The target was a CRISPR-associated protein, or possibly one domain of it. Its site combined a loop, a strand and neighbouring helices, with hydrophobic patches set among many acidic side chains.

Target sequence: MNRMILIFSHILTDIQIQDAKANLGVDEFIYLPKDLQEKWSLIPPDEKDITSITGEIKEWLEEVATRKDYILVQGDYGATYALVNFCRSRGFKAIYSTTSRRAREVKGEDGKIEITRVFEHVRYRDYY

Starting antibody Fv: VH: QVHLQQSGAELLRPGTSVKMSCKASGYSFTLHDIGWTKQRPGHGLEWIGDITPFRGRANYNEKFKGKATLTADKSSSTAYMQFSSLTSEDSAIYYCARDPITVITADTNSYWGQGTSVTVSS VL: DIILTQDELSNPVTSGESVSISCRSSKSYDPGNGKYLLNWFLQRPGQSPQLLIYLASKRASGVSDRFSGSGSGTDFTLEISRVKAEDVGVYYCQQEYGTLYTFGGGTKLEIK

Folding the sequences together gives this model.
């Protein structure tokens, strides 16, 4: 039975959960603690140096992650790059969710059908 | 077995402070946040704040900022809440609870302590 | 500054009937994928609260399938089918918004 540790800005969708269970054998999903989750989700675009944020998340991974775990890493490009490199250096399995763009019919609050664009999960892919 | 054991009832005078505890067992203390909730007699639940034990960081309901102080001790798996400048309006039962969403499994649940009764009287 | 409003049930419920409990939020919060951070709790007389539903619709471990949650946007509902004596108590919704939580005012369920 495998775990997935989520360095991720959102709660997983049902499709993402089902794929992790069916194809990766995951039965435990571990989100960031609330304060780290907020920092990952809201990395300031005007901040030049984010090493304090990425450093805190690396320390958390050192405490809780094992080499058997899948580490989902998606967010700010620079922070993702830093965390993926860290995962490589520790032998952690860094992955991401791939998506495809789809058109959806959505009923608005006024009852009208609207067409919107959504990104739907396709699969988990390794960072090489 | 996940368990949250809270400290015993307190009878206090106005203007004093109190520090109550919530000892966790049966799970990895650093993986889950601990929330604190106030319930006055005959009233509903009111969220005070929560704490992330990993780094000891807390989030507060604005109403309780400066009033409540949340801390955690990883070595004893214990969360604490301190209230300052007590008034009769602080007379309530105070609960600690483990957040259900940080770790999701087939056994996902929230676990609550038994409550600490605080009575403030002159 | 989110306010959760729960309506009172107008009458005690007959054992074996179904009941719906509403929770309305003053502000919609979708964390980006339709997964609403809304929980339902039951507090039985003299007891600590017990989680029933998390993420608006998922049952907590050990909770009977007589309980189901639904809703989106600002409107959420807890359905209780075949109400039993052990369901008596106060039902609270709770919403997370950012790092802050808010409880609804509670809905008391009584059986006649």
């Amino acid at each position: 039975m495998n775990r997935m540790i989520l360095i991720f800005s959102h709660i997983l969708t049902d499709i993402q959960i089902q794929d992790a269970k069916a194809n990766l054998g995951v039965d435990e999903f571990i989100y960031l603690p609330k304060d780290l989750q907020e920092k990952w989700s809201l990395i300031p675009p005007d901040e030049k140096d984010i090493t304090s944020i990425t450093g805190e998340i690396k320390e958390w991974l050192e405490e809780v992650a094992t080499r058997k775990d899948y580490i989902l890493v998606q967010g700010d490009y620079g922070a993702t790059y830093a965390l993926v490199n860290f995962c490589r250096s520790r032998g952690f399995k860094a992955i991401y969710s791939t998506t495809s763009r789809r058109a959806r019919e959505v009923k608005g609050e006024d009852g009208k059908i609207e067409i919107t664009r959504v990104f739907e999960h396709v699969r988990y892919r390794d960072y090489y | 077995q996940v368990h949250l054991q809270q400290s015993g009832a307190e009878l206090l005078r106005p203007g004093t402070s109190v520090k109550m505890s919530c000892k966790a067992s049966g799970y990895s203390f650093t993986l889950h946040d601990i929330g604190w909730t106030k319930q006055r007699p005959g009233h509903g639940l009111e969220w005070i704040g929560d704490i992330t034990p990993f780094r000891g960081r807390a989030n507060y309901n604005e109403k309780f900022k400066g009033k409540a102080t949340l801390t955690a001790d990883k070595s004893s798996s214990t969360a604490y809440m301190q209230f300052s400048s007590l008034t009769s309006e602080d007379s309530a039962i105070y609960y600690c609870a483990r957040d259900p969403i940080t770790v999701i499994t087939a056994d996902t649940n929230s676990y609550w302590g038994q409550g600490t009764s605080v009575t403030v009287s002159s | 500054d989110i306010i959760l409003t729960q309506d009172e049930l107008s009458n005690p419920v007959t054992s074996g009937e179904s009941v719906s409990i509403s929770c309305r939020s003053s502000k919609s919060y979708d964390p980006g994928n339709g997964k609403y951070l809304l929980n339902w709790f039951l507090q039985r007389p003299g007891q600590s609260p017990q989680l029933l539903i998390y993420l608006a619709s998922k049952r907590a471990s050990g909770v009977s399938d007589r309980f189901s949650g639904s809703g989106s946007g600002t409107d959420f509902t807890l359905e209780i089918s075949r109400v039993k004596a052990e369901d008596v108590g106060v039902y609270y919704c709770q919403q997370e918004y950012g790092t802050l939580y808010t409880f609804g005012g509670g809905t008391k369920l009584e059986i006649k």

All structures and binding outcomes were computed, not measured. Numbering is sequential along each chain, and binder residues are marked VH or VL.

Initially, VL covered the target's Ile11 to Asp14, CDR-H3 ran along its Glu28 to Tyr31 stretch, and CDR-H1 and CDR-H2 reached its Trp60 helix. Both chains met target Lys34.

## Step 1: VL 55

VL L55F left predicted binding flat. In CDR-L2, leucine and phenylalanine both rested against target Ile11, so the larger ring found no new partner. The starting design remained the current lead.

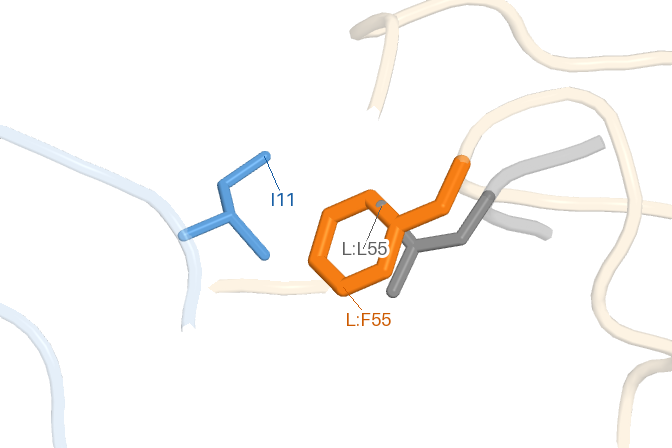
VL L55F beside target Ile11, with the old side chain gray, the new one orange and target residues blue. Here and below, any dashes link polar atoms that lie close in one sampled model; the text goes by what most predictions agree on, which may be fewer bonds.

## Step 2: VH 33 and 59

The VH D33V/N59Y variant was expected to bind just as well as the current lead and was not kept. In CDR-H1, valine lost the aspartate's hydrogen bond to the target Lys34 backbone, and VL Tyr101 also left that lysine. In CDR-H2, VH Tyr59 lay against target Lys34 and Asp35, where asparagine had only grazed the lysine. Gains and losses may have cancelled.

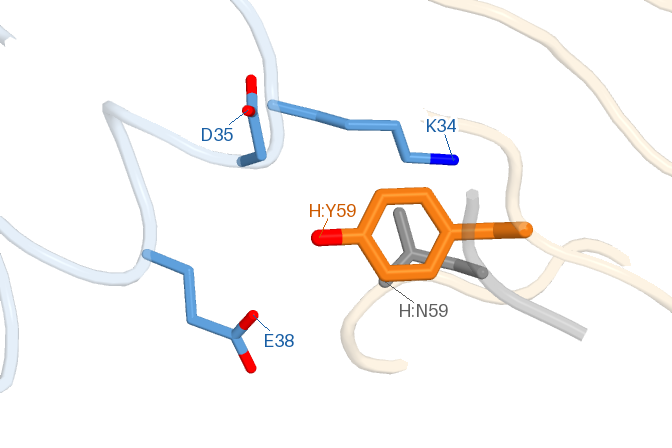
VH N59Y with target Lys34, Asp35 and Glu38.

## Step 3: VH 105

VH T105S likely made a tighter binder, and it became the current lead. This CDR-H3 position touched target Glu28 before and after losing its methyl group, so the contacts did not explain the gain.

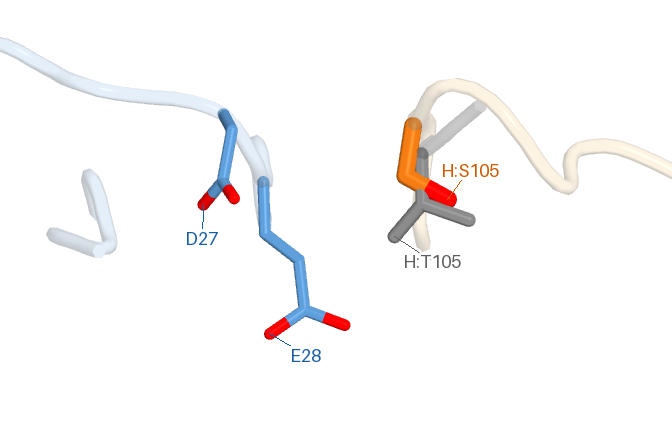
VH T105S with target Asp27 and Glu28.

## Step 4: VH 34

For VH I34L, the prediction was unchanged binding, and the edit was dropped. Neither of these similar hydrophobic residues in CDR-H1 made steady contact with the target.

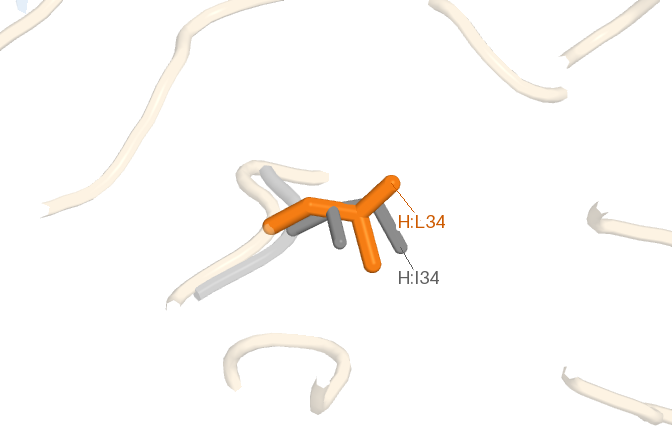
VH I34L, with no target residue near enough to draw.

## Step 5: VH 54 and VL 55

VH F54R with VL L55V was predicted to leave the binder far less able to bind, and was discarded. In CDR-H2, VH Phe54 had lain against target Leu36, Glu59, Trp60 and Glu63. Arginine formed salt bridges with both glutamates but lost Leu36, while the bridge from framework VH Lys74 to Glu63 disappeared. The shorter VL Val55 no longer reached target Ile11. Charge pairing apparently could not replace hydrophobic packing, though neither edit was tested alone.

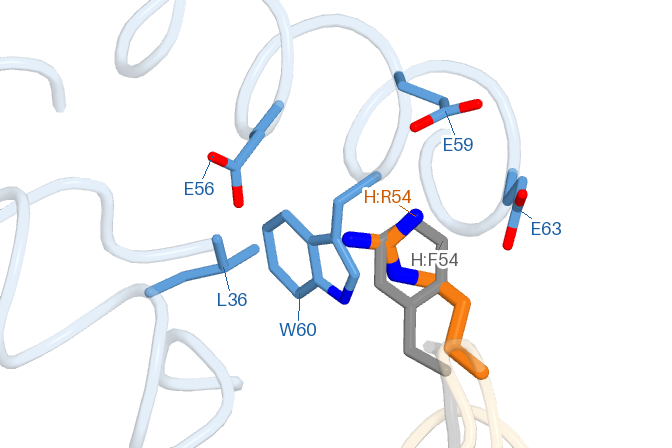
VH F54R with target Leu36, Glu56, Glu59, Trp60 and Glu63.

## Step 6: VL 33

VL N33S likely made the binder neither tighter nor looser, and was not adopted. Serine lost the hydrogen bond from this CDR-L1 asparagine to the target Ile11 backbone, suggesting that the bond contributed little.

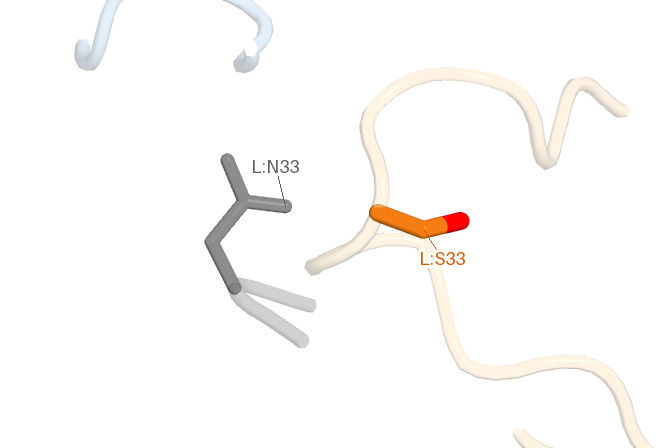
VL N33S, with the old binder overlaid on the new pose and no target residue near enough to draw.

## Step 7: VH 57 and VL 35

VH R57K with VL K35L left computed binding level, so the current lead stood. In CDR-H2, VH Lys57 still touched target Asp35 but lost both the arginine's salt bridge to it and a like-charge approach to target Lys39. In CDR-L1, VL Leu35 kept target Ile11 but gave up Thr13 and the Asp14 salt bridge. Relief of repulsion may have offset these losses.

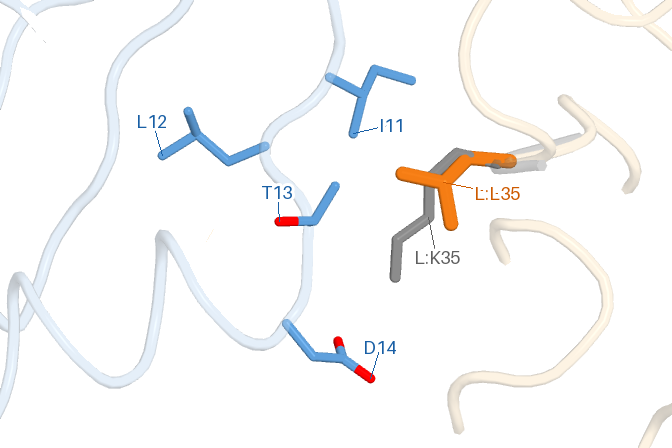
VL K35L with target Ile11, Leu12, Thr13 and Asp14.

## Step 8: VH 52 and 102

The VH T52S/T102Q variant was expected to bind better and became the current lead. In CDR-H2, serine only brushed target Pro33 and Asp35, against which threonine had packed. In CDR-H3, glutamine kept the main-chain hydrogen bond with target Tyr31. Elsewhere, VH Thr30 gained contact with target Glu63, and the VL Pro31 backbone bonded to target His10. The binder may have settled slightly differently, but neither edit could be credited alone.

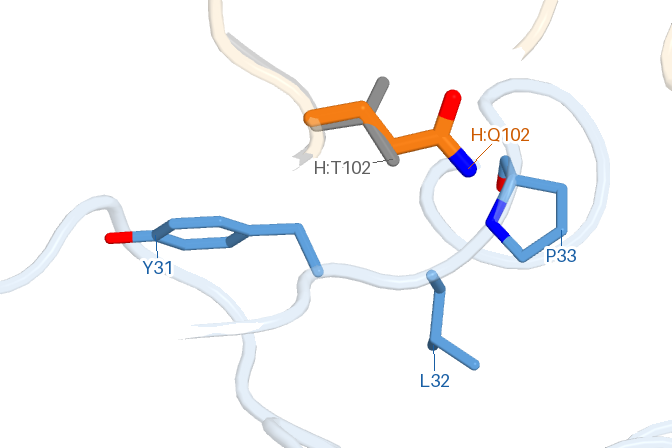
VH T102Q with target Tyr31, Leu32 and Pro33.

## Step 9: VH 103 and VL 35

VH V103I with VL K35R likely made a looser binder and was set aside. In CDR-H3, isoleucine touched target Glu28 and Ile30 as valine had. VL Arg35 retained target Ile11 and Thr13 but lost the Asp14 salt bridge. Step 7 had lost that bridge without a net penalty, so added bulk at either position was another possible cause.

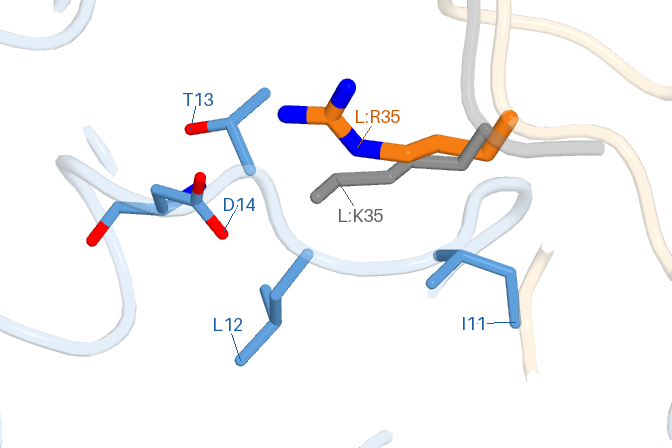
VL K35R with target Ile11, Leu12, Thr13 and Asp14.

## Step 10: VH 54

For VH F54Y, predicted binding fell, and phenylalanine stayed. Tyrosine added hydrogen bonds to the backbone of target Glu59 and Trp60 but lost Leu36, and VH Thr30 lost a hydrogen bond to target Glu63. Together with step 5, this suggested that the spot preferred a nonpolar ring to a polar or charged tip.

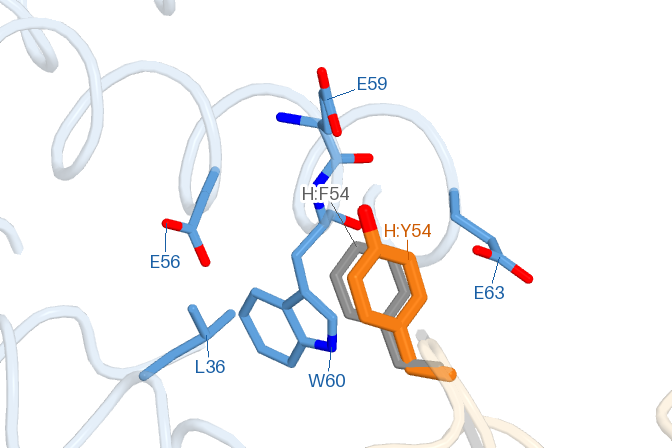
VH F54Y with target Leu36, Glu56, Glu59, Trp60 and Glu63.

## Step 11: VH 102 and VL 31

VH Q102F with VL P31S was modelled as less able to bind and was not kept. Phenylalanine preserved the main-chain bond and added packing against target Tyr31, Leu32, Pro33 and Trp60. In CDR-L1, serine kept proline's backbone bond to target His10. However, VH Asp33 lost its bond to target Lys34, and VL Thr99 lost packing there. The ring may have disturbed that region, or removing proline may have loosened the loop.

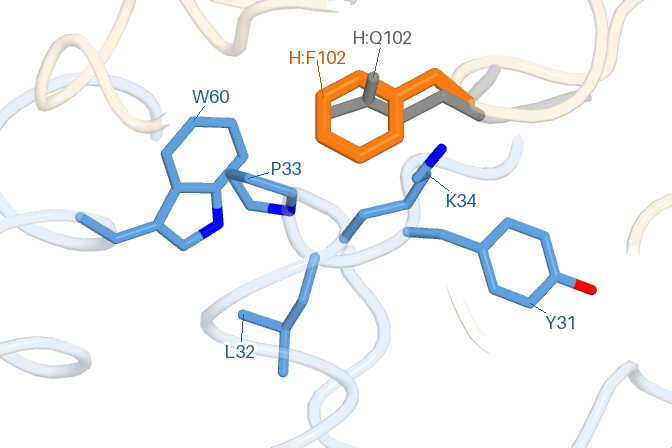
VH Q102F with target Tyr31, Leu32, Pro33, Lys34 and Trp60.

## Step 12: VH 33 and 101

VH D33Y/I101T likely tightened binding and became the current lead. Like aspartate, VH Tyr33 bonded to the target Lys34 backbone, but it also packed against Pro33 and Lys34 and hydrogen-bonded to Asp35. CDR-H3 position 101 only grazed target Tyr31 in either form. VH Gln102 gained another bond to the Tyr31 backbone, while VH Phe54 lost Leu36, and VH Asp50 and VL Tyr101 lost packing against Lys34. Tyrosine, which also removed a negative charge from an acidic neighbourhood, was the likelier contributor but was not isolated.

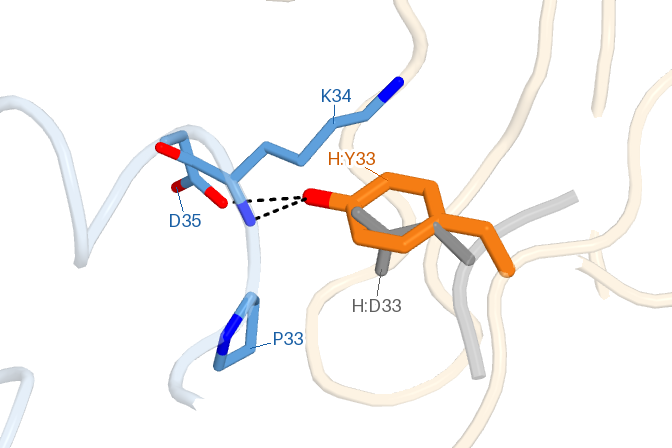
VH D33Y with target Pro33, Lys34 and Asp35.

## Step 13: VH 50

VH D50M left predicted binding flat and was not carried forward. In CDR-H2, methionine traded a salt bridge with target Lys34 for packing against it. VH Thr101 gained a hydrogen bond to that lysine as VL Thr99 lost one, so the exchanges may have balanced.

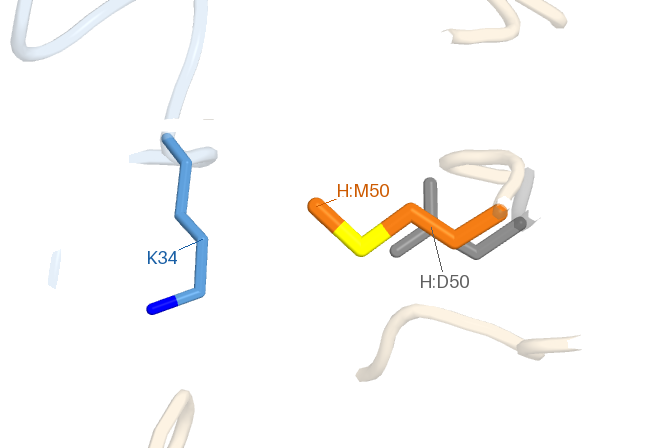
VH D50M beside target Lys34.

## Step 14: VH 55

The VH R55T variant was expected to bind about equally well, leaving the current lead in place. This CDR-H2 arginine had formed salt bridges with target Glu56 and Glu59. Threonine instead hydrogen-bonded to target Asp35 and touched Leu36, apparently compensating, even though VH Leu31 lost Trp60 and VH Lys74 lost Glu63.

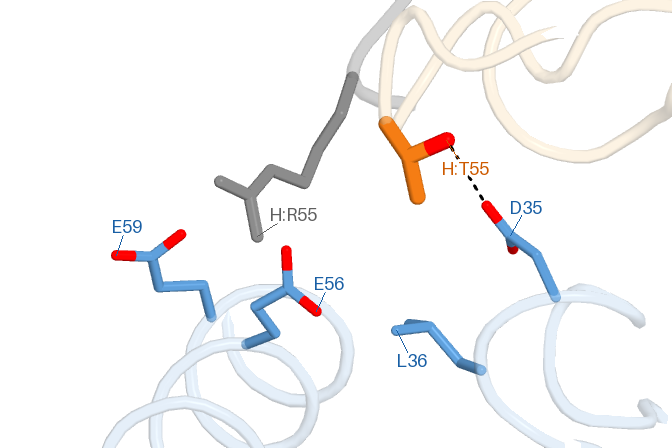
VH R55T with target Asp35, Leu36, Glu56 and Glu59.

## Step 15: VH 110

VH S110A likely neither tightened nor loosened binding, and was dropped. This CDR-H3 position had no steady target contact in either form. Bonds around target Asp35 shifted without evident consequence.

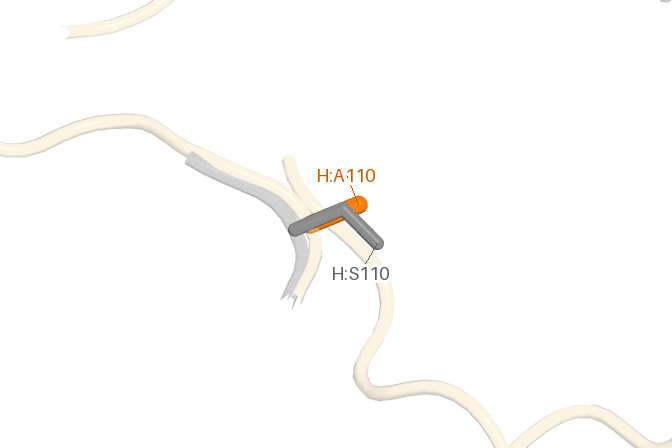
VH S110A, with no target residue near enough to draw.

## Step 16: VH 31 and 104

For VH L31M/I104N, predicted binding fell sharply, and the pair was discarded. In CDR-H1, VH Leu31 had nestled against target Ile30, Trp60 and Val64. In CDR-H3, VH Ile104 had paired main chains with target Phe29 and packed against Tyr31. The variant could not be placed reliably, so its contacts were unknown. A polar asparagine or a more flexible methionine may have undermined these hydrophobic anchors.

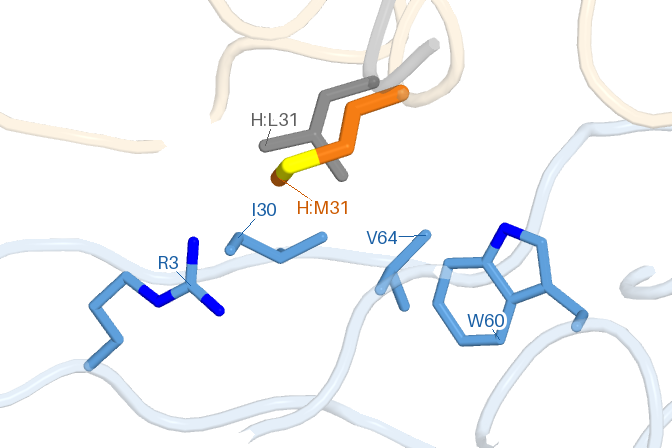
VH L31M with target Arg3, Ile30, Trp60 and Val64.

## Step 17: VH 102 and VL 58

VH Q102W with VL K58Y was predicted to bind as well as the current lead and was not adopted. Tryptophan kept the main-chain bond with target Tyr31 and packed against Tyr31, Lys34 and Gln37, but glutamine's additional bond and VH Ile104's packing against Tyr31 were lost. In CDR-L2, tyrosine replaced a salt bridge to target Asp14 with a hydrogen bond. As in step 11, more aromatic contact brought no net gain.

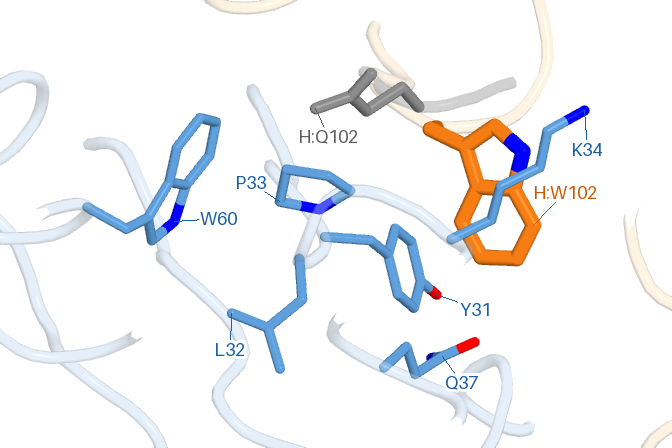
VH Q102W with target Tyr31, Leu32, Pro33, Lys34, Gln37 and Trp60.

## Final design and target preferences

The best design came from step 12 and carried VH D33Y/T52S/I101T/T102Q/T105S, with VL unchanged. It was predicted to bind far better than the start, through a confidently modelled interface.

Final sequence: VH: QVHLQQSGAELLRPGTSVKMSCKASGYSFTLHYIGWTKQRPGHGLEWIGDISPFRGRANYNEKFKGKATLTADKSSSTAYMQFSSLTSEDSAIYYCARDPTQVISADTNSYWGQGTSVTVSS VL: DIILTQDELSNPVTSGESVSISCRSSKSYDPGNGKYLLNWFLQRPGQSPQLLIYLASKRASGVSDRFSGSGSGTDFTLEISRVKAEDVGVYYCQQEYGTLYTFGGGTKLEIK

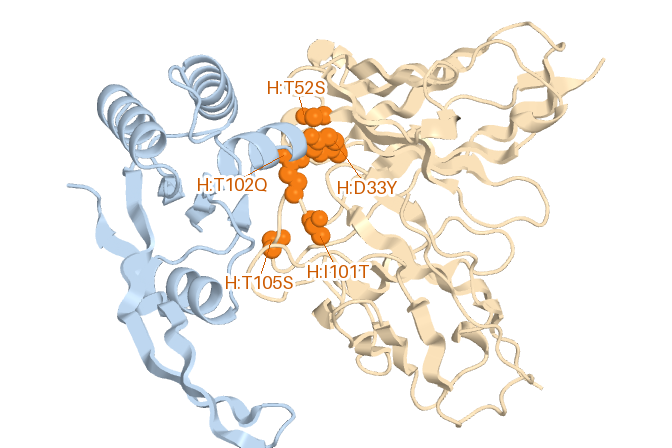
The final complex, with the target pale blue, the binder pale orange and side chains differing from the start as orange spheres.

The predictions favored a CDR-H3 paired by its main chain with target Phe29 and Tyr31, carrying glutamine at VH 102, valine at 103, isoleucine at 104 and a small serine at 105. They favored nonpolar VH Leu31 and Phe54 against the Trp60 helix, and a tyrosine at VH 33 that both packed and hydrogen-bonded along target Pro33 to Asp35. Leucine or phenylalanine at VL 55 suited target Ile11.

Salt bridges from VH 50, 55 and 57 and VL 35 and 58 appeared individually replaceable. The predictions argued against polar or charged tips at VH 54 and against combining VH L31M with I104N, and they showed no benefit from the variants with large aromatics at VH 102.